# Fitting a nanobody to a helical surface of a Thermus Roadblock protein

How does a binder grip a surface whose nonpolar side chains are mostly small? On these helices of a Roadblock/LAMTOR2 domain-containing protein from Thermus, prolines and alanines mingle with threonines, a few larger hydrocarbon groups and charged residues. A nanobody must cover the nonpolar patches without leaving the polar groups stranded.

Target sequence: MVGAEAIEALGREILEALKRRTGAEGEGYVLWGLTPAELITSLTGLAKEVPALVPRLPLYAERIRQGGFTLLVLLVGQEGEVYLVGTEAPLELLPRGVA

Starting nanobody: EVQLVESGGGLVQAGGSLRLSCAASGSISSPFVMGWYRQAPGKQRVVVASIFSDGKTTYSNSVKGRFTISRDNAKNTVYLQMNSLKPEDTAVYYCWLLDSDGNSYWGQGTQVTVSS

All structures here are models, and all effects on binding are computed estimates that no experiment has checked. Numbering runs sequentially along each chain and follows no antibody scheme. Every substitution is in the binder, and each variant is compared with the parent, the best design so far.

## CDR2 and its neighboring loops

Problem. Binder Thr58 grazes target Val54, and binder Ser104 has no steady contact. Is a variant with p.Thr58Phe and p.Ser104Val predicted to retain, exceed or fall short of the starting design's binding?

Solution. It far exceeds it in the prediction and becomes the parent. Phe58 covers target Pro51, Val54 and Pro55, Val104 meets target Pro58 and Glu62, and binder Tyr37 gains a hydrogen bond to the target's Pro55 backbone. Proline rings offer good surfaces for nonpolar packing, which may explain the gain, though neither substitution can claim it alone.

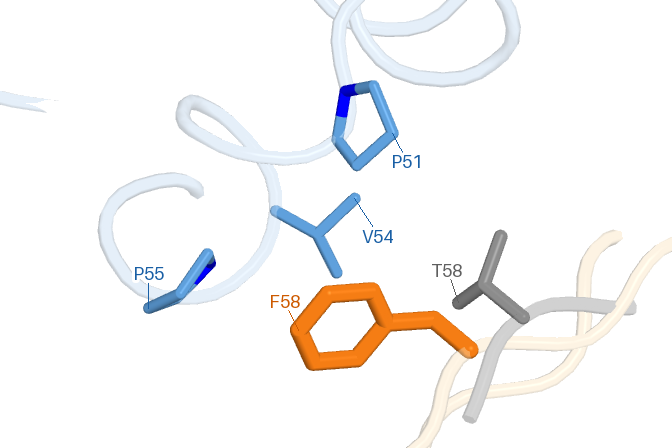
Here p.Thr58Phe is shown beside target Pro51, Val54 and Pro55, with the old side chain gray, the new one orange and the target blue. Dashes in these pictures mark polar contacts in a single prediction; the text follows the consensus of the predictions, so the two can differ.

Problem. Binder Phe52 lies against target Thr44, Ala47, Lys48 and Leu57, Leu98 against target Ile40 and Ala61, and Ser100 brushes target Ala37 and Thr41. Keep or toss p.Phe52Tyr with p.Leu98His and p.Ser100Ala?

Solution. Toss; predicted binding worsens sharply. The model cannot place this variant reliably. Adding polar groups at two hydrophobic contacts is a plausible cause.

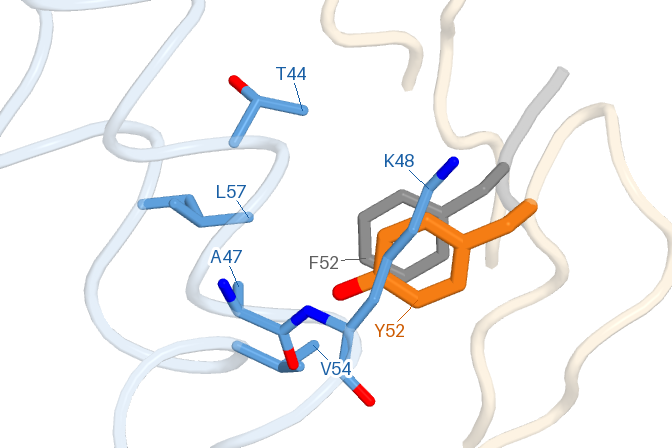
The p.Phe52Tyr site is shown with target Thr44, Ala47, Lys48, Val54 and Leu57.

Problem. Binder Asp54 forms a salt bridge with target Lys48, Phe58 covers the target's Pro51 patch, and the Gly102 backbone hydrogen-bonds to target Arg65. Would p.Asp54Val, p.Phe58Leu and p.Gly102Asn together mature affinity?

Solution. No, predicted affinity erodes badly, and no dependable arrangement emerges. Valine cannot pair with a charge and leucine lacks a flat ring, so either could contribute.

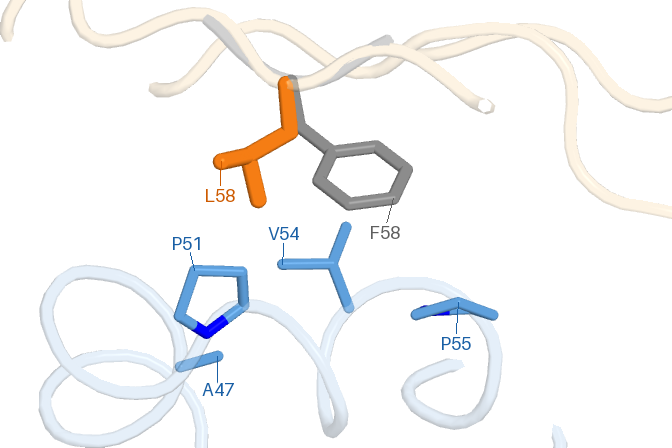
Overlaid on the parent's pose, p.Phe58Leu appears with target Pro51, Val54 and Pro55.

Problem. Binder Phe52 and Phe58 together cover much of the target between Thr44 and Leu57. Do p.Phe52Gln and p.Phe58Ser hurt binding?

Solution. Yes, severely, by prediction. The binder's position becomes uncertain, probably because smaller polar side chains cannot replace the packing of two aromatic rings.

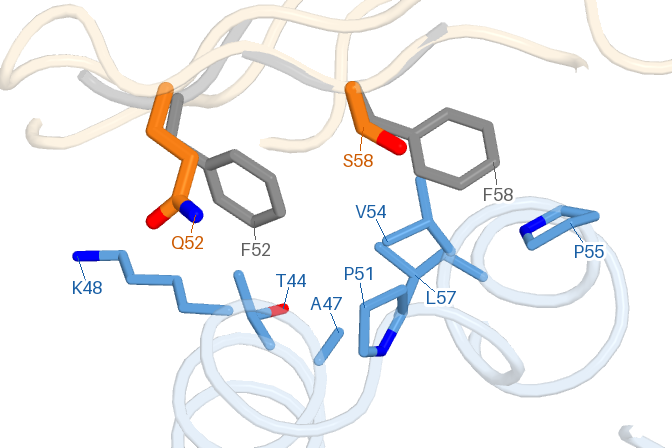
Overlaid on the parent's pose, p.Phe52Gln and p.Phe58Ser appear with target Thr44, Lys48, Pro51 and Pro55.

Problem. Binder Phe52 rests on the target's Thr44 to Lys48 stretch, and the Gly102 backbone bonds to target Arg65. Assume p.Phe52Tyr and p.Gly102Ala are introduced. Is binding predicted to drop?

Solution. Yes, it is predicted to drop steeply, with no trustworthy complex to inspect. The additions are just a hydroxyl and a methyl, but the first may fit poorly and the second may restrict the loop.

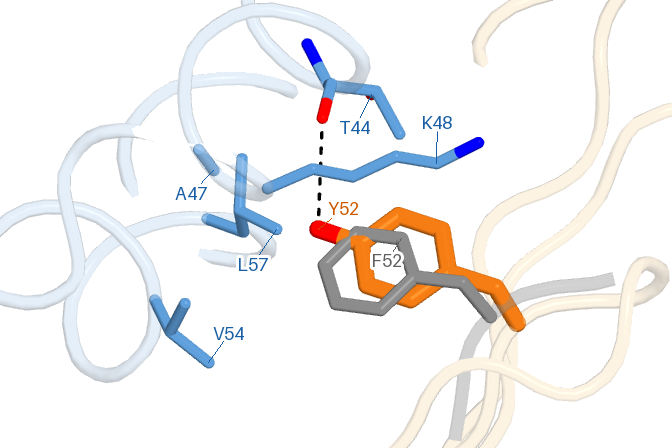
Target Thr44, Ala47, Lys48 and Leu57 are drawn around p.Phe52Tyr.

Problem. Binder Pro31 skims target Thr41, while Phe52 reaches from target Thr44 to Leu57. Is p.Pro31Ala with p.Phe52Ser an upgrade?

Solution. No, it is a large predicted downgrade, and the binding geometry is unresolved. Since Pro31 contributes little contact, losing the ring at 52 is the likelier cause.

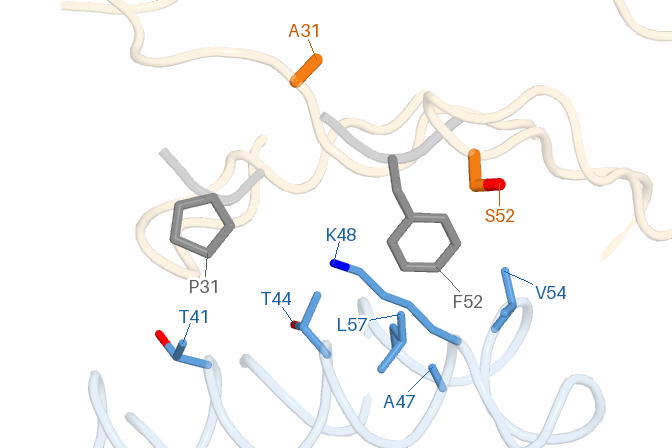
The p.Phe52Ser and p.Pro31Ala sites are shown with target Thr41, Thr44, Ala47 and Lys48.

Problem. Binder Ser100 only brushes target Ala37 and Thr41, and Phe52 contacts target Thr44, Ala47, Lys48 and Leu57. Does p.Phe52Tyr with p.Ser100Lys retain, exceed or fall short of the parent's binding?

Solution. Its predicted binding falls far short. Tyr52 hydrogen-bonds to the target's Thr44 backbone, and the Lys100 backbone to target Thr41. However, Tyr52 leaves target Ala47 and Leu57, Phe58 leaves target Pro55, and binder Trp96 leaves target Leu57. New hydrogen bonds apparently fail to repay the lost packing.

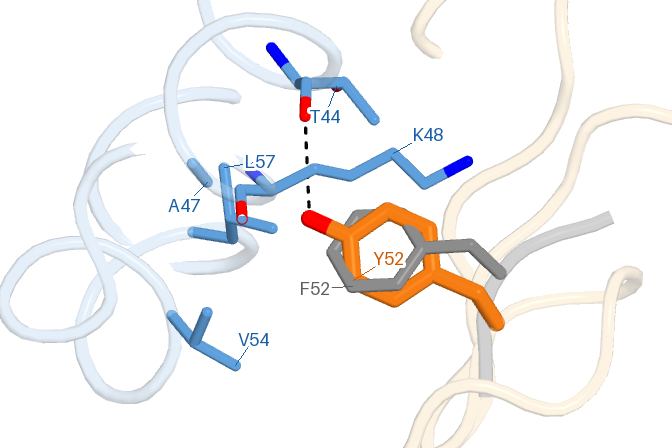
This view shows p.Phe52Tyr with target Thr44, Ala47, Lys48 and Leu57.

Problem. Binder Lys56 lies along target Lys48 and pairs with target Glu49, Leu98 touches target Ile40 and Ala61, and Gly102 bonds to target Arg65. Keep or toss p.Lys56His, p.Leu98Tyr and p.Gly102Asp?

Solution. Toss; modelled binding is much worse and the placement unreliable. Histidine is a poor salt-bridge partner, and tyrosine may be too bulky or polar for leucine's place.

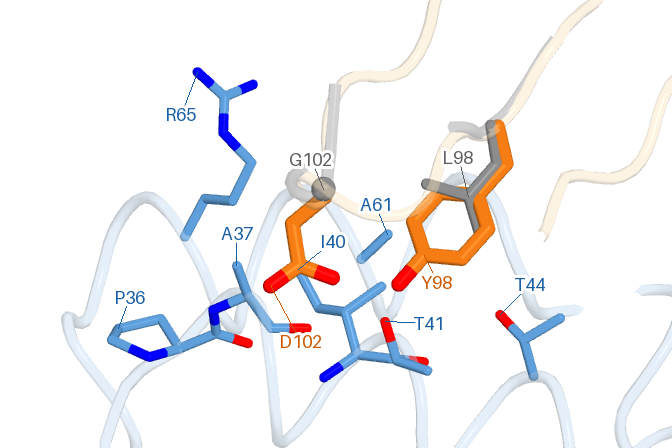
Overlaid on the parent's pose, p.Leu98Tyr and p.Gly102Asp appear with target Ile40, Ala61 and Arg65.

Problem. Binder Phe52 packs against target Lys48 and its neighbors, while Asp54 pairs with that lysine's charge. Would p.Phe52Met and p.Asp54Glu count as affinity maturation?

Solution. No, computed affinity erodes greatly, and no convincing complex forms. Hydrophobicity and charge are both conserved, which suggests that shape or reach matters too.

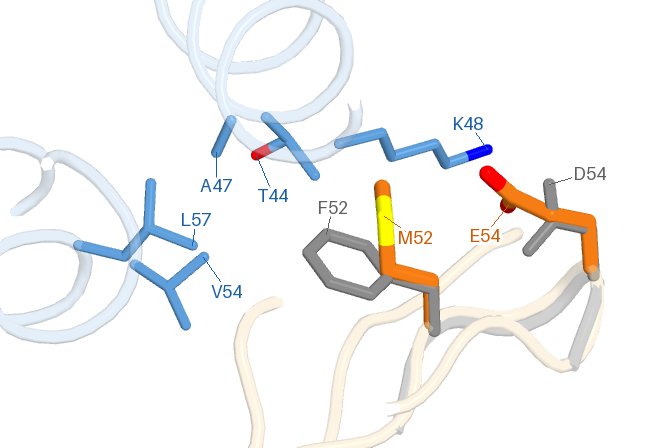
Overlaid on the parent's pose, p.Phe52Met and p.Asp54Glu appear with target Thr44, Ala47 and Lys48.

## CDR3 and the aromatic contacts

Problem. Binder Asn103 scarcely reaches target Arg65, and Val104 sits against target Pro58 and Glu62. Do p.Asn103Tyr and p.Val104Asn hurt binding?

Solution. No, they are predicted to help, and this variant becomes the parent. Tyr103 packs against and hydrogen-bonds to target Arg65. Asn104 gives up target Glu62 but stays on Pro58 and bonds to its backbone. Both side chains combine packing with polar contact, which seems to suit this charged edge of the site.

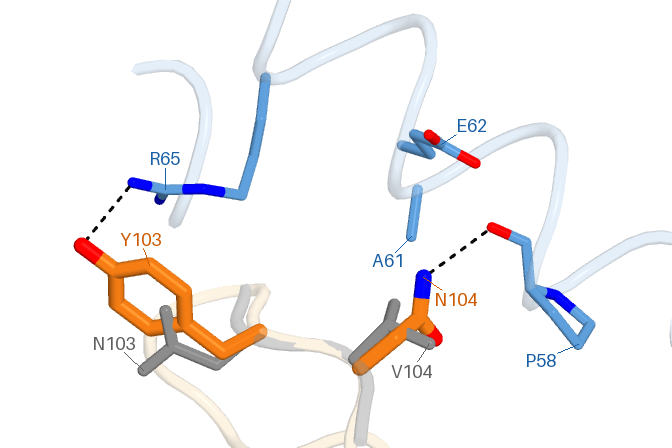
The p.Val104Asn and p.Asn103Tyr sites are shown with target Pro58, Glu62 and Arg65.

Problem. Binder Trp96 covers target Leu57 and Pro58, Gly102 now grazes target Ile40, Ala61 and Arg65, and Tyr103 engages that arginine. Assume p.Trp96Met, p.Gly102Trp and p.Tyr103Trp are introduced. Is binding predicted to drop?

Solution. Yes, a large drop is predicted. Trp102 does reach target Ala37, Ile40 and Arg65, but Met96 holds only target Pro58, and Trp103 meets Arg65 without a hydrogen bond. Bulk at the edge may be poor compensation for uncovering target Leu57.

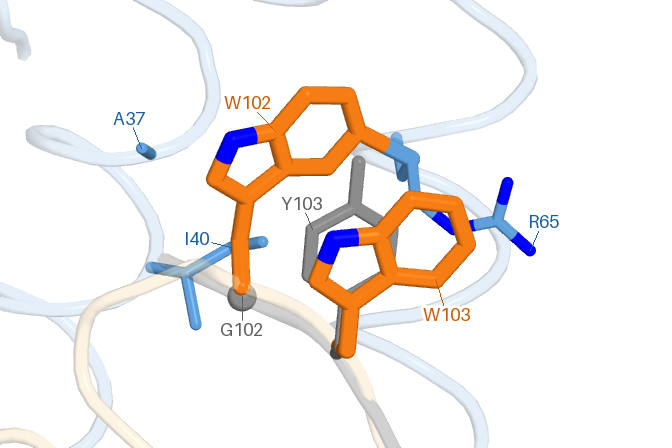
The p.Gly102Trp and p.Tyr103Trp sites are shown with target Ala37, Ile40 and Arg65.

Problem. In this parent, binder Phe52 contacts target Ala47 and Lys48, and Phe58 contacts target Pro51, Val54 and Pro55. Is p.Phe52Val with p.Phe58Trp an upgrade?

Solution. No, the model makes it a major downgrade and cannot settle on a placement. Shrinking one side chain while enlarging the other probably spoils the fit, even though both stay hydrophobic.

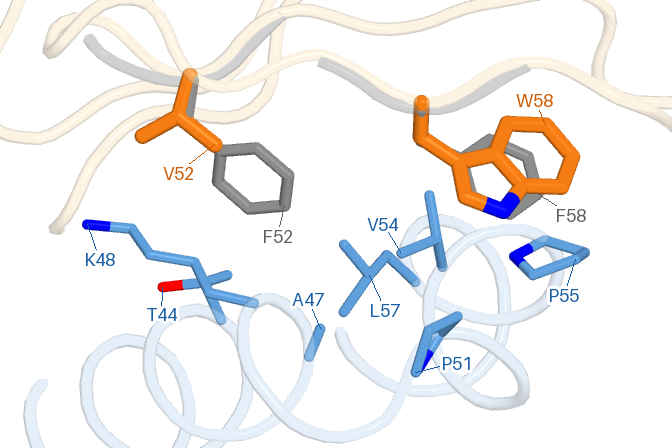
Overlaid on the parent's pose, p.Phe58Trp and p.Phe52Val appear with target Ala47, Lys48, Pro51 and Pro55.

## CDR1 and the wider interface

Problem. Binder Pro31 rests on target Thr41, while Phe32 and Val33 make no lasting contact. Do p.Pro31Ile, p.Phe32Leu and p.Val33Ile together retain, exceed or fall short of the parent's binding?

Solution. They exceed it in the prediction, and all three carry forward. Ile31 has no steady contact, but Leu32 packs against target Thr41 and Thr44, and Ile33 against target Thr44 and Leu57. Threonine's methyl group welcomes aliphatic partners, and removing the proline may let the loop settle.

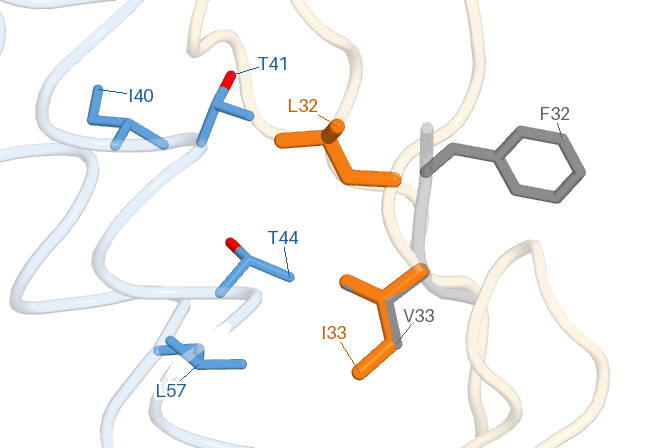
The p.Val33Ile and p.Phe32Leu sites are shown with target Thr41, Thr44 and Leu57.

Problem. Binder Leu32 covers target Thr41 and Thr44, and Leu98 covers target Ile40 and Ala61. Keep or toss p.Leu32Phe with p.Leu98Ala?

Solution. Toss; expected binding is far worse. Phe32 shifts to target Thr44 and Gly45, and Ala98 merely grazes Thr44. The backbones of binder Ser100 and Gly102 gain bonds to target Thr41, but Ile33 loses target Leu57, Phe52 loses target Thr44, and Tyr37 loses its bond to target Pro55. The interface seems to rearrange around the gap left at 98.

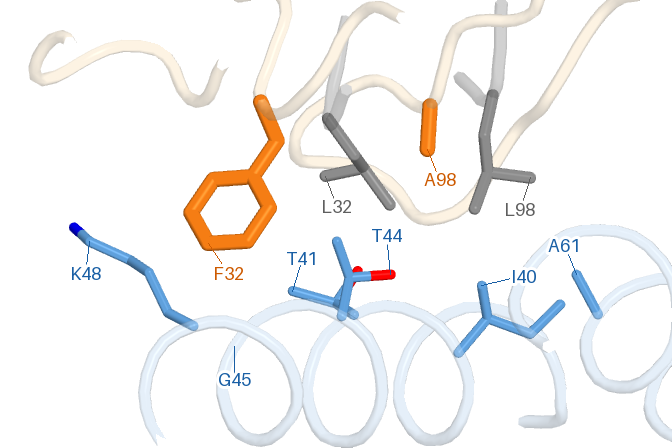
The p.Leu32Phe and p.Leu98Ala sites are shown with target Ile40, Thr41, Thr44 and Ala61.

Problem. Binder Leu32 touches target Thr41 and Thr44, Phe58 covers target Pro51, Val54 and Pro55, and Tyr103 lies against target Arg65. Would p.Leu32Asn, p.Phe58Thr and p.Tyr103Asn mature affinity?

Solution. No, predicted affinity erodes. Asn32 touches target Thr44 and hydrogen-bonds to Thr41, and Asn103 bonds to target Arg65. Thr58, though, hardly reaches target Val54, and binder Tyr37 loses its bond to target Pro55. Again, polar contacts appear not to replace packing.

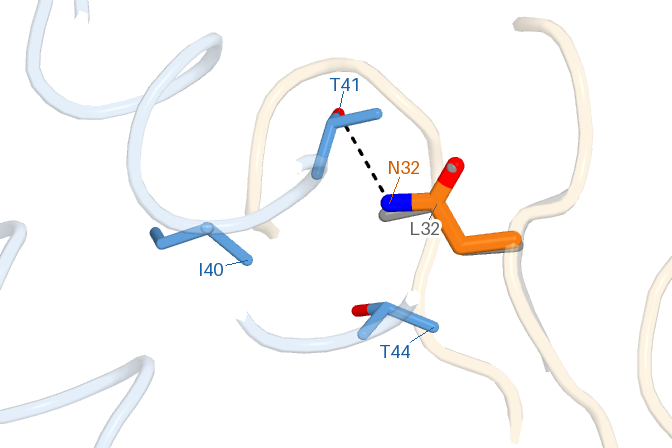
The p.Leu32Asn site is shown with target Ile40, Thr41 and Thr44.

Problem. Binder Phe52 now contacts target Thr44, Ala47, Lys48 and Val54, and Trp96 spans target Leu57 and Pro58. Do p.Phe52Tyr and p.Trp96Phe hurt binding?

Solution. Yes, the predicted harm is large. Tyr52 keeps only target Thr44 and Lys48, and Phe96 only target Pro58. Binder Tyr37 and Lys56 lose their bonds to the backbones of target Pro55 and Lys48, respectively. The hydroxyl may displace the ring at 52, and Phe96 seems too small to reach target Leu57.

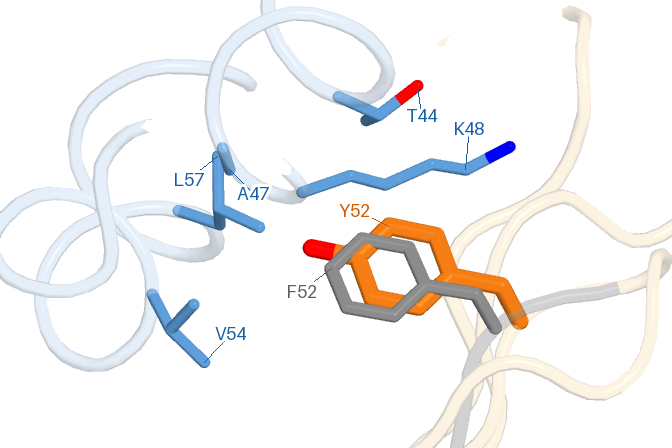
Target Thr44, Ala47, Lys48 and Val54 surround p.Phe52Tyr in this view.

Problem. Binder Leu32 sits on target Thr41 and Thr44, while Asn104 touches target Pro58 and bonds to its backbone. Assume p.Leu32Phe and p.Asn104Ser are introduced. Is binding predicted to drop?

Solution. Yes, it is predicted to fall a long way. Phe32 keeps both threonines, and the backbone of binder Asp101 gains a bond to target Arg65. Yet Ser104 makes no stable contact, Ile33 leaves target Thr44 and Leu57, and Leu98 leaves target Ala61. Serine may be too short, and the ring may disturb its neighbors.

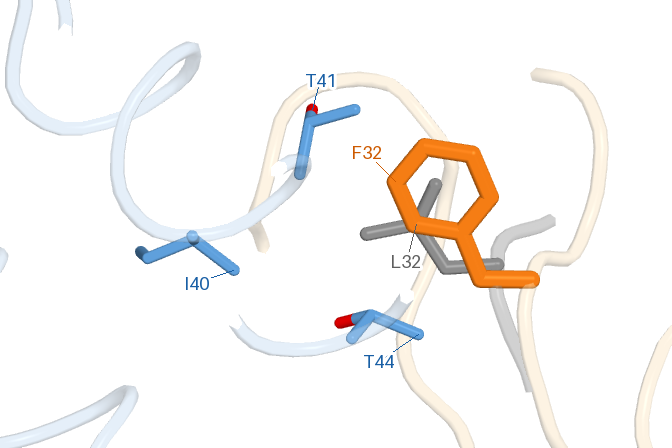
The p.Leu32Phe site is shown with target Ile40, Thr41 and Thr44.

## The whole interface

The best design carries p.Pro31Ile, p.Phe32Leu, p.Val33Ile, p.Thr58Phe, p.Asn103Tyr and p.Ser104Asn. It is predicted to bind far better than the starting nanobody, and its interface is modelled with confidence.

Final sequence: EVQLVESGGGLVQAGGSLRLSCAASGSISSILIMGWYRQAPGKQRVVVASIFSDGKTFYSNSVKGRFTISRDNAKNTVYLQMNSLKPEDTAVYYCWLLDSDGYNYWGQGTQVTVSS

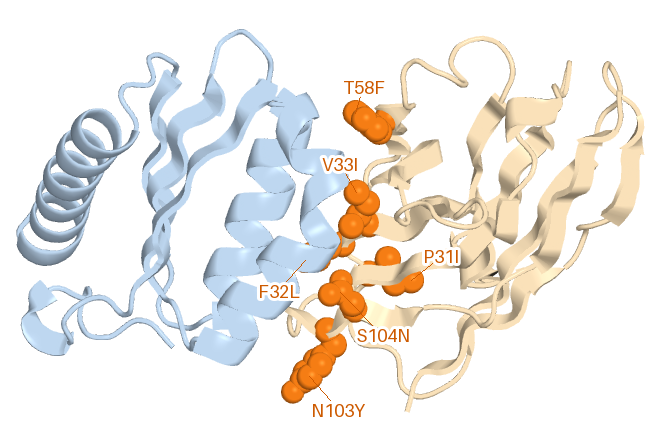
The whole final complex shows the target in pale blue and the binder in pale orange, with side chains that differ from the start as orange spheres.

So what does this target want? The predictions favor an aromatic center: binder Phe52 over target Thr44, Ala47, Lys48 and Val54, Phe58 over target Pro51, Val54 and Pro55, and Trp96 across target Leu57 and Pro58. Around it they favor aliphatic side chains, with Leu32 and Ile33 on the target threonines and Leu98 on target Ile40 and Ala61. Binder framework residues Tyr37, Val47 and Trp106, never varied, add cover over target Pro55 and Pro58.

At the edges, the favored design pairs binder Asp54 with target Lys48 and Lys56 with target Glu49. It lays Tyr103 against target Arg65 and bonds Asn104 to the target's Pro58 backbone.

The predictions discourage replacing Phe52, even with tyrosine, as well as shrinking Trp96, changing Phe58, Leu98 or Gly102, and trading central packing for hydrogen bonds. Because every variant combines substitutions, these preferences are inferred from patterns, and none is isolated at a single position.